# Reshaping a minibinder against Vibrio YjaB

An arginine projects from a helix of YjaB, a putative N-acetyltransferase from Vibrio, with an asparagine on one side and a hydrophobic patch on the other. An 88-residue minibinder lays its strands across this helix, while its loops reach toward acidic residues in one direction and lysines and tyrosines in the other.

Target sequence: MYIKKAEVEDIEKIIELVVEVARHDIFPGLTEEGQAYFLSVVANEVRVSVLGADYQSVKLVIDGQLLGFAAIKKGHYITKLFVAGCIQGCGIGRKLLDHLISEFVTSETLALKASPNAVAFYQANGFSIEGQEEEINGIRYIPMKRVLSEMTQRAG

Starting binder: GREIVEESVEKAEKLLEKFKGKKNYEIVFALYNESGDEDDDGLYVGLYIQEYPGDDYFPLKPYFVEARLPKEEAEELYNRIKKLVEKL

Computed backbone of the complex, before any changes:
């Protein structure tokens, strides 16, 4: 198992991972409109996360298979965190999160908007709910925040 | 071909004009090669714009101009669109 920077040649496999995970974990809580919207934007969102100068993104690979993806924007906002269903519940989501924090976070706080199915995971990892559930184009999100240490040096 | 280059420049110009003076959007512009086929030496030129509904966390509608071209044409297209992006 390794975690490394996501590369351009990974984009198609990352899209496949994100869609497969979303179909199982996210789509049951969405309307058909929300599912269609998710599918209409996911490719663009992954390309932006891998190609954009303000983003840092990583892949998790086990036995040559891409099984995880995470991305952070401007050192404080987590835009994506996805783990293949076959390895969920093995602490891999936490490992990806810890990797983002140790390598890329430059702020005293982290922010994200969680799908409802992921709220418990983020709460277990020190995030608190910061606002009411939002719905945009049939996609449901809950804003969450985590306060980190005030130290100017990265934990590491 | 050159026809694709000229069409892509025109599309990029129109798209960028749509966002002139707007606040809640993000531009990503790249020249890249997706992995896969070793016999395939084409490059992508991609201009990707995400519009947000006053919150930069939730993209609305994807806007993009994307072309896959032989290297020399891709580099030409990239340089021409780069100039348009820099004027925005």
């Amino acid at each position: 198992m390794y975690i490394k920077k996501a590369e351009v040649e990974d984009i198609e496999k990352i899209i496949e991972l994100v869609v497969e995970v979303a179909r199982h974990d996210i789509f049951p809580g969405l309307t058909e409109e929300g599912q269609a919207y998710f599918l209409s934007v996911v490719a663009n969102e992954v390309r932006v996360s891998v190609l954009g100068a303000d983003y840092q993104s990583v892949k998790l690979v086990i036995d040559g298979q891409l099984l995880g993806f995470a991305a952070i924007k401007k050192g404080h906002y987590i835009t994506k965190l996805f783990v293949a269903g076959c390895i969920q519940g093995c602490g891999i989501g936490r490992k990806l999160l810890d990797h983002l924090i140790s390598e890329f976070v430059t702020s005293e706080t982290l922010a994200l908007k969680a799908s409802p199915n992921a709220v418990a995971f983020y709460q277990a990892n020190g995030f608190s709910i910061e606002g009411q559930e939002e719905e945009i184009n049939g996609i449901r999100y809950i804003p969450m925040k985590r306060v980190l240490s005030e130290m100017t040096q990265r934990a590491g | 071909g050159r026809e694709i280059v000229e069409e892509s420049v025109e599309k990029a110009e129109k798209l960028l004009e749509k966002f002139k003076g707007k606040k809640n959007y993000e531009i990503v512009f790249a020249l890249y090669n997706e992995s896969g086929d070793e016999d395939d030496d084409g490059l992508y030129v991609g201009l990707y714009i995400q519009e947000y509904p006053g919150d930069d966390y939730f993209p609305l509608k994807p806007y993009f101009v994307e072309a896959r071209l032989p290297k020399e044409e891709a580099e030409e297209l990239y340089n021409r669109i780069k100039k348009l992006v820099e004027k925005l």

All structures and substitution effects here are inferred by computation, not measured. Each trial makes one substitution in the reference, meaning the best design so far.

## Trial 1: Y57E

The interface after Y57E is predicted to be about as stable as before. The binder's loop residue Tyr57 rests against target Tyr77. Glutamate keeps that contact and adds a salt bridge to target Lys73, yet the new charge pair brings no evident advantage. The starting design remains the reference.

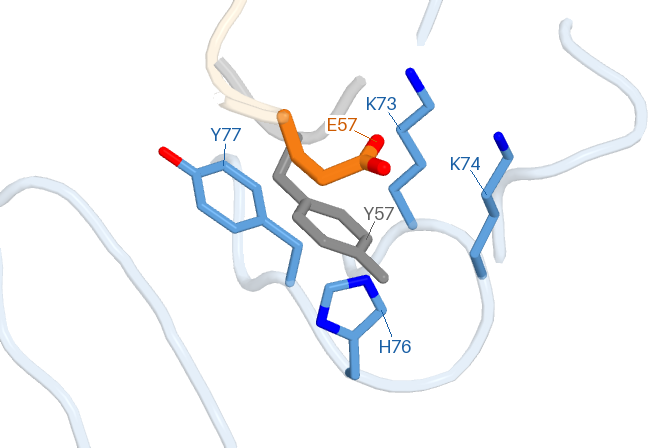
Y57E near target Lys73, Lys74, His76 and Tyr77, with the old side chain gray, the new one orange and target residues blue. In every panel, a dashed line is a polar contact in that particular model; the description keeps to bonds found in a majority of the models.

## Trial 2: F58E

Swap in F58E and the binder is expected to bind much like the reference. Phe58, in the same loop, lies against target Lys113, Ile136 and Tyr141. Glutamate leaves the latter two, stays by Lys113 and hydrogen-bonds to target Tyr77, while binder Leu60 loses its backbone hydrogen bond to target Tyr37. The gains may offset the losses, and Phe58 stays.

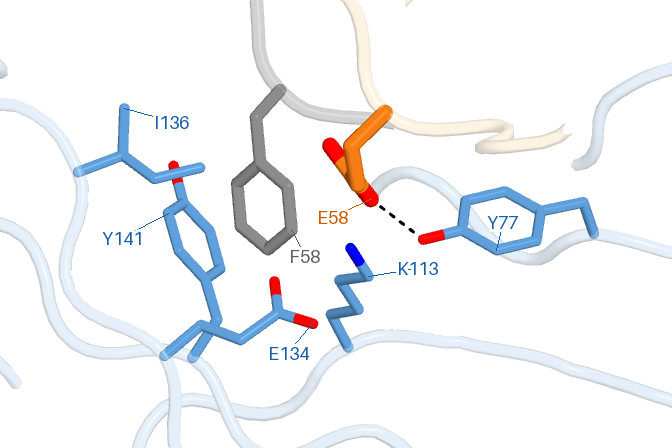
F58E with target Tyr77, Lys113, Glu134, Ile136 and Tyr141.

## Trial 3: F58W

For F58W, the model expects binding to hold. Tryptophan preserves the contacts with target Lys113 and Ile136 but gives up Tyr141. The larger ring finds no new partner, and the reference is unchanged.

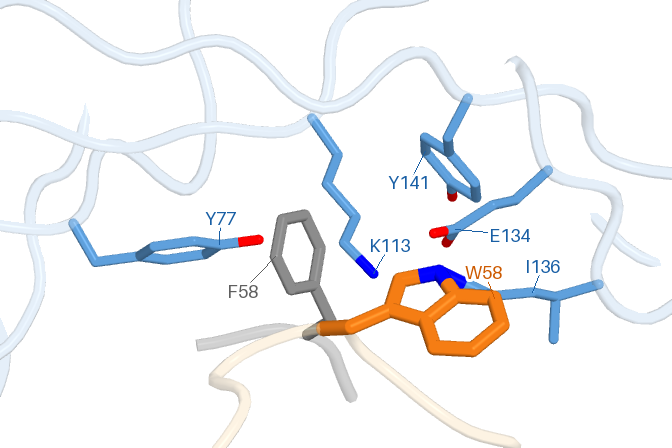
F58W with target Tyr77, Lys113, Glu134, Ile136 and Tyr141.

## Trial 4: E66Q

Introduced into the binder, E66Q greatly improves the predicted affinity. Glu66, on the third strand, forms a salt bridge with target Arg47, the helix's projecting arginine. Glutamine is similar in size but neutral, and it hydrogen-bonds to target Asn44 instead. Elsewhere, binder Tyr32 meets target Ile11, and binder Gly36 makes a backbone hydrogen bond with target Glu9.

An amide can both donate and accept hydrogen bonds, which may suit this spot better than a charge that is costly to strip of water. The new reference carries Gln66.

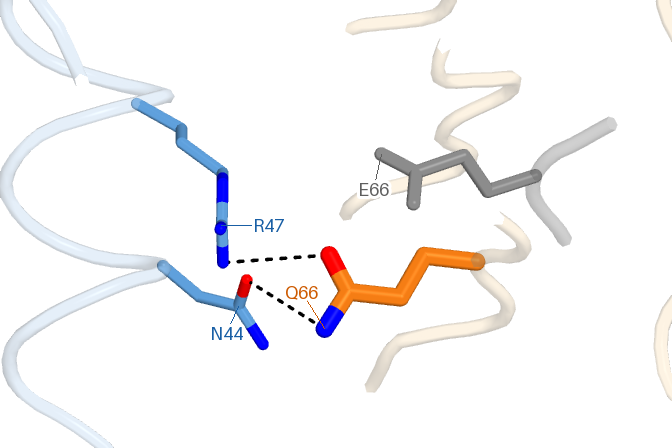
E66Q beside target Asn44 and Arg47.

## Trial 5: D56S

Predicted binding with D56S holds. Neither aspartate nor serine makes a persistent target contact from this loop position, so the side chain appears to matter little at this stage. Asp56 is retained.

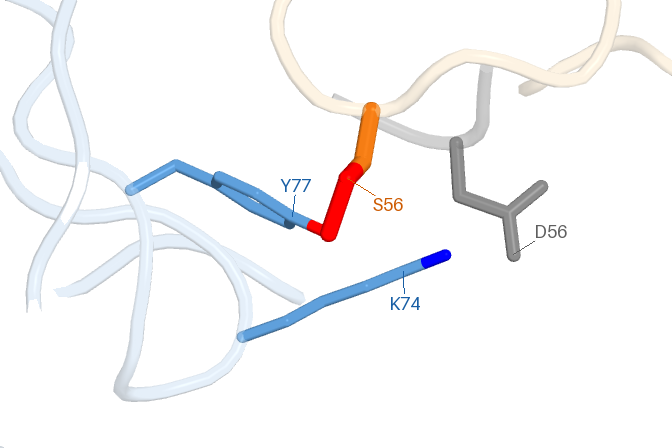
D56S with target Lys74 and Tyr77.

## Trial 6: N33V

The modelled interface after N33V is less stable. The binder's Asn33 only grazes target Val8 and Glu9, as does valine, so the contacts do not explain the decline. A branched side chain may fit the shape of this loop less well, and Asn33 stays.

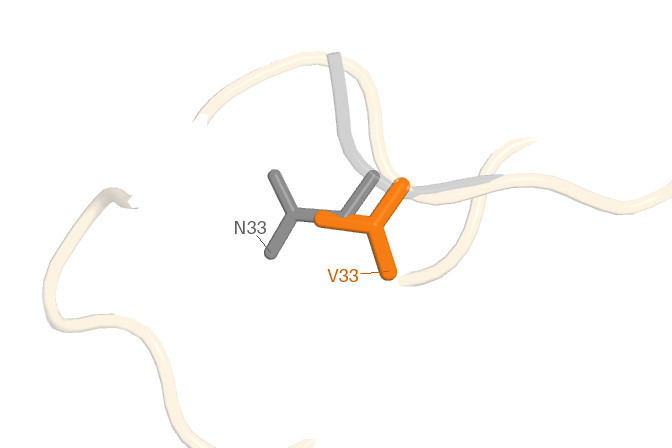
N33V, with no target residue close enough to be drawn.

## Trial 7: E26A

Swap in E26A and the design is predicted to be a much weaker binder. Glu26, on the first strand, forms a salt bridge with target Lys73 and both touches and hydrogen-bonds to target Tyr55. Alanine is too short for any of this. It escapes the like charge of target Asp54, but that relief seems small beside the lost attraction. Glu26 is kept.

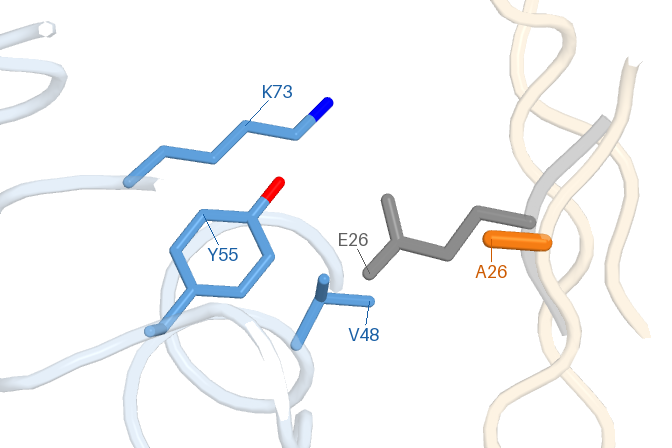
E26A with target Val48, Tyr55 and Lys73.

## Trial 8: F58S

For F58S, the model expects binding to fall sharply. In the current reference, Phe58 sits against target Lys113 and Tyr141. Serine hydrogen-bonds to Lys113 but loses the ring's packing, and the binder shifts on the target. It may be too small to steady the loop, since the larger glutamate and tryptophan are tolerated, albeit in the starting design. Phe58 remains.

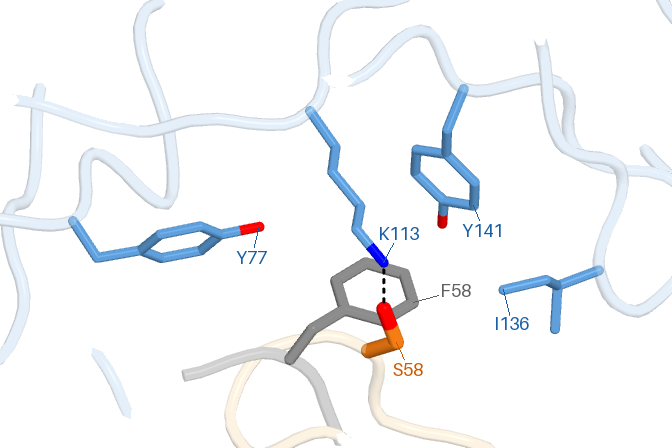
F58S with target Tyr77, Lys113, Ile136 and Tyr141.

## Trial 9: Y48W

Introduced into the binder, Y48W compromises the predicted affinity. The binder's Tyr48, on the second strand, covers target Asn44, Arg47 and Val48. Tryptophan keeps these contacts, reaches target Leu51 and hydrogen-bonds to Asn44. Nothing in those contacts accounts for the drop, which shows that touching more of the target need not help. The tyrosine stays.

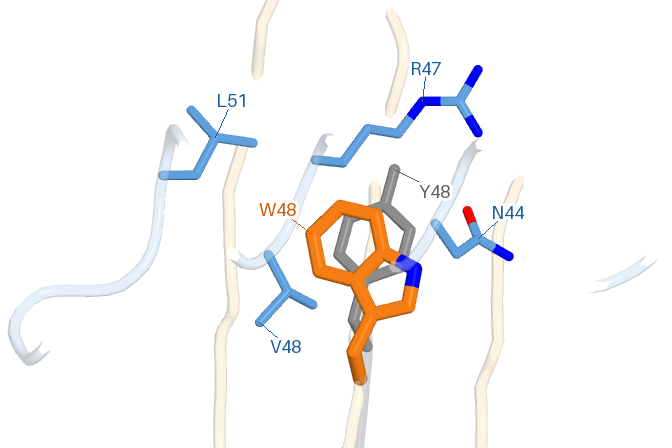
Y48W against target Asn44, Arg47, Val48 and Leu51.

## Trial 10: Q66D

Computed binding with Q66D worsens. The shorter aspartate loses glutamine's hydrogen bond to target Asn44 and only brushes that residue and Arg47. Both acids have now fared worse here than the neutral amide, despite the nearby positive charge. The reference keeps Gln66.

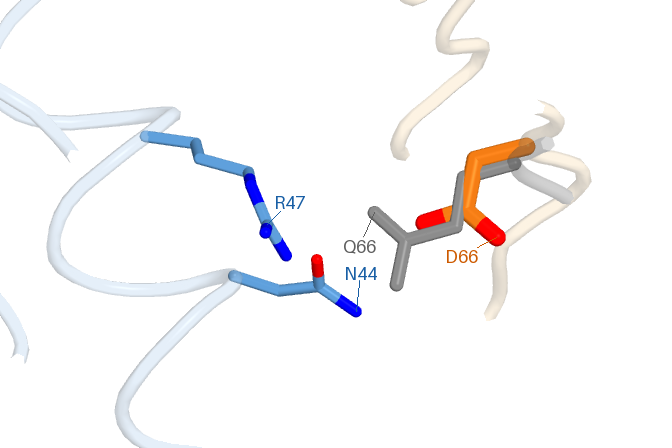
Q66D beside target Asn44 and Arg47.

## Trial 11: Y57E

The interface after Y57E, now made alongside Gln66, is predicted to be more stable. Tyr57 lies against target Lys74, His76 and Tyr77, whereas glutamate has no lasting contact. Its neighbors gain, however: binder Phe58 forms a backbone hydrogen bond to target Lys113, and binder Pro59 settles onto target Ile136 and Tyr141.

Removing the tyrosine may let the loop seat itself better. The same substitution is neutral in trial 1, so its value appears to depend on the rest of the binder. Glu57 joins Gln66 in the reference.

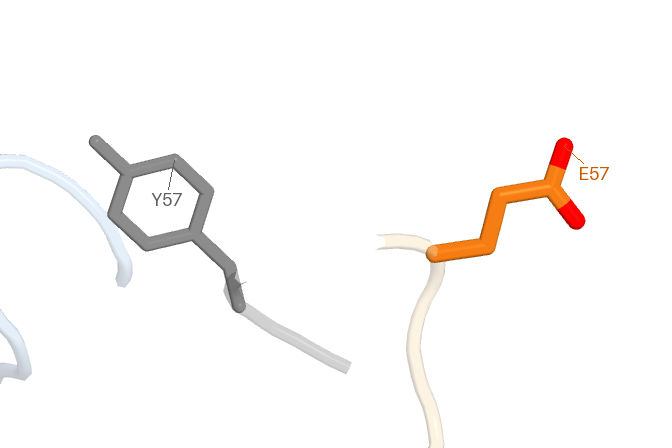
Y57E, with no target residue close enough to be drawn.

## Trial 12: S35D

Swap in S35D and the binder ends up far weaker in the prediction. The loop residue Ser35 lightly touches target Glu9 and Glu12, and aspartate puts a negative charge close to Glu12. Repulsion is the likely cause. The effect also reaches the other loop, where binder Phe58 loses its hold on target Tyr77 and its backbone bond to Lys113. Ser35 is retained.

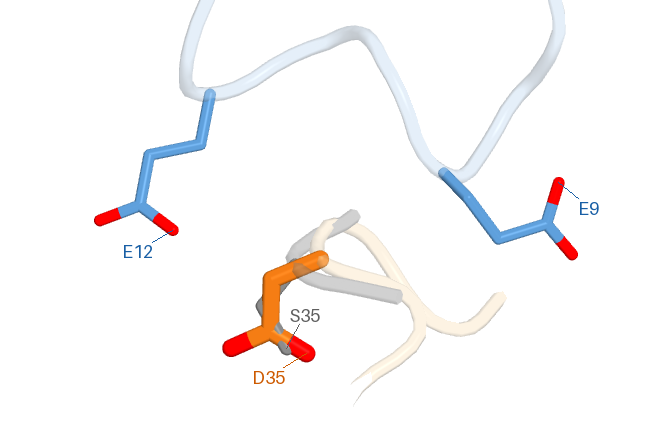
S35D near target Glu9 and Glu12.

## Trial 13: E26Q

For E26Q, the model expects a steep fall in binding. Glutamine matches glutamate in length but cannot form the salt bridge to target Lys73, and it only skims that residue, Asp54 and Tyr55. The binder shifts, and its Pro59 leaves target Ile136 and Tyr141. The exchange that helps at position 66 hurts here, suggesting that the charge itself matters. Glu26 stays.

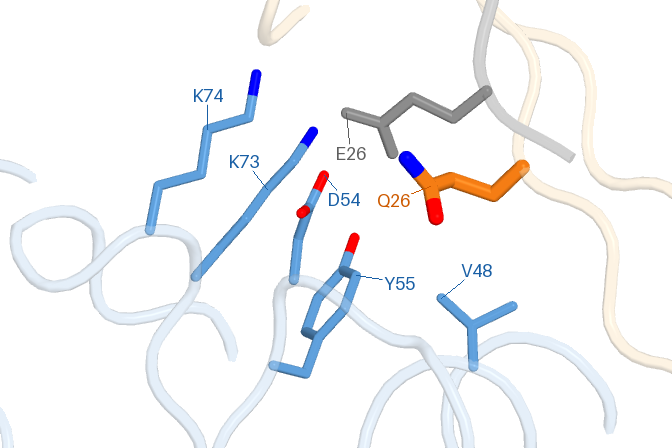
E26Q with target Val48, Asp54, Tyr55, Lys73 and Lys74.

## Trial 14: A30E

Introduced into the binder, A30E severely compromises the computed affinity. Ala30, on the first strand, fits against target Leu51. Glutamate still touches the leucine, but probably pays for placing a larger, charged group on a hydrophobic surface. Binder Phe58 again loses its backbone bond to target Lys113. The reference keeps Ala30.

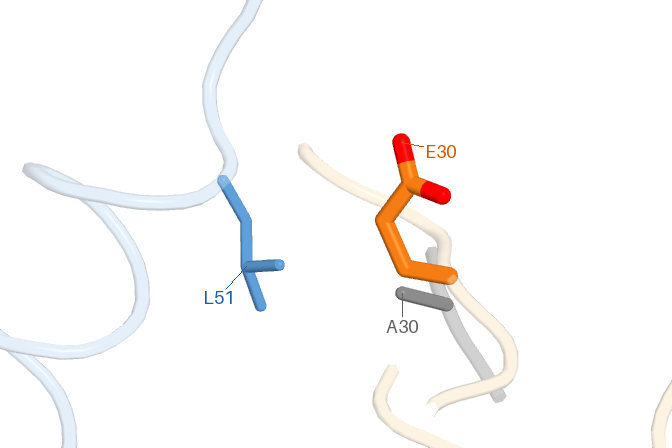
A30E against target Leu51.

## Trial 15: Q66F

Predicted binding with Q66F worsens greatly. Phenylalanine lies against target Arg47 but has no polar group to replace the hydrogen bond to target Asn44. Neutrality alone is therefore not enough. Of the residues tried here, only glutamine makes that bond, which plausibly explains its advantage, and it remains in place.

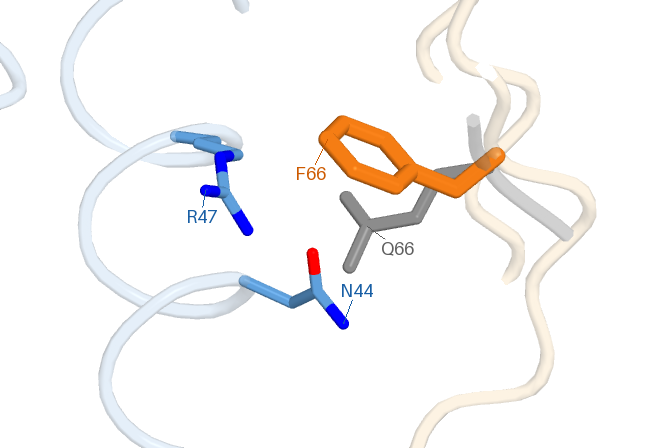
Q66F beside target Asn44 and Arg47.

## Trial 16: E26N

The modelled interface after E26N is less stable. Asparagine gives up the salt bridge to target Lys73 and makes only glancing contact with target Asp54 and Tyr55. Binder Asp56 picks up a salt bridge to target Lys74, which may explain why the decline is milder than with alanine or glutamine. Glu26 is kept.

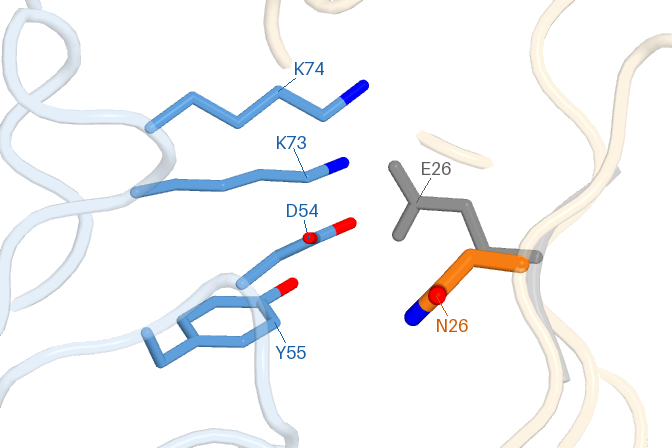
E26N with target Asp54, Tyr55, Lys73 and Lys74.

## Trial 17: F64W

Swap in F64W and the design is predicted to be a stronger binder. Phe64, on the third strand, touches target Asn44, and the broader tryptophan extends along the helix to target Val41 as well. Target Lys74 also gains a salt bridge from binder Glu26 and a hydrogen bond from binder Tyr52. Better hydrophobic coverage and these polar contacts may both contribute. Trp64 enters the reference.

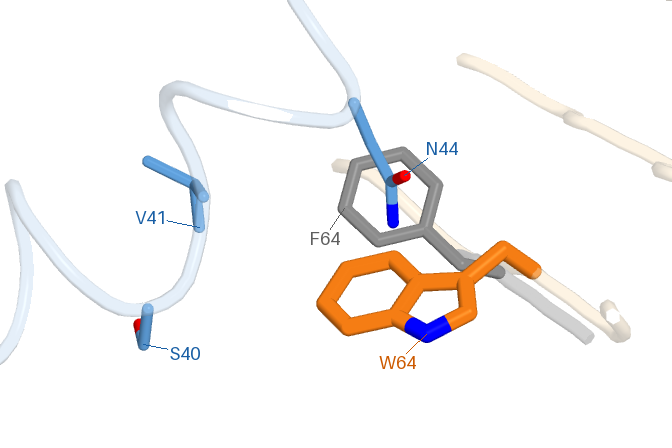
F64W against target Ser40, Val41 and Asn44.

## Trial 18: F58E

For F58E in this reference, the model expects binding to fall a long way. Phe58 now nestles among target Tyr77, Lys113 and Tyr141, with its backbone bonded to Lys113. Glutamate retains only packing against the lysine, and binder Tyr52 loses its hydrogen bond to target Lys74. The substitution is harmless in trial 2, but the loop seems to have become more dependent on the ring. Phe58 stays.

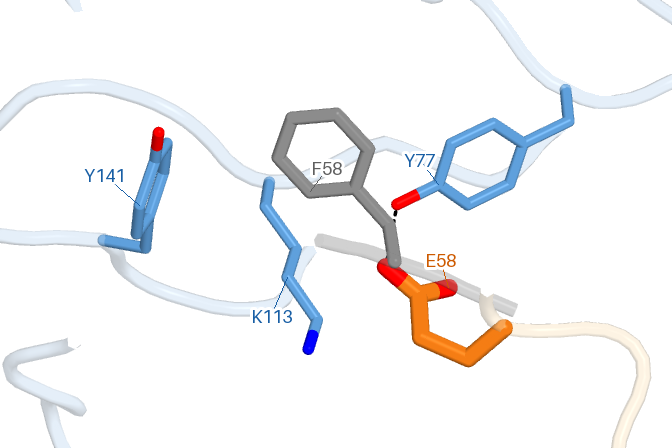
F58E with target Tyr77, Lys113 and Tyr141.

## The resulting design

The best design is the reference from trial 17, carrying E66Q, Y57E and F64W. It is predicted to bind far better than the starting binder, with a confidently modelled interface in which Glu57 now hydrogen-bonds to target His76 and touches Tyr77.

Final binder: GREIVEESVEKAEKLLEKFKGKKNYEIVFALYNESGDEDDDGLYVGLYIQEYPGDDEFPLKPYWVQARLPKEEAEELYNRIKKLVEKL

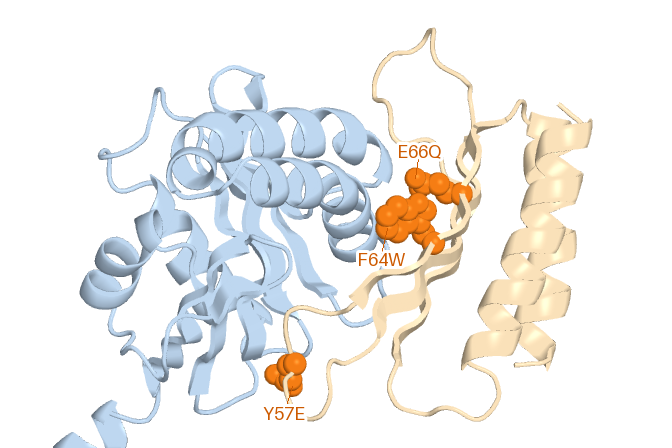
The whole final complex, with the target pale blue, the binder pale orange and the side chains that differ from the start as orange spheres.

## What this target wants

Along the target's central helix, the predictions favor glutamine at binder position 66 to hydrogen-bond with target Asn44, tryptophan at 64 to cover target Val41, and tyrosine at 48 over target Asn44, Arg47 and Val48. Opposite target Leu51, they prefer a small, nonpolar alanine at 30 to glutamate.

Around the target's lysines, they favor glutamate at binder position 26, paired with Lys73 and Lys74, and phenylalanine at 58, against Tyr77, Lys113 and Tyr141. Once Gln66 is present, glutamate at 57 is preferred to tyrosine, apparently because it helps that loop settle.

The predictions argue against neutralizing position 26, putting an acid at 35 near target Glu12, placing an acid or phenylalanine at 66, or replacing the ring at 58 with serine or glutamate in the improved binder. Valine at 33 and tryptophan at 48 are also disfavored, for reasons the contacts leave unclear.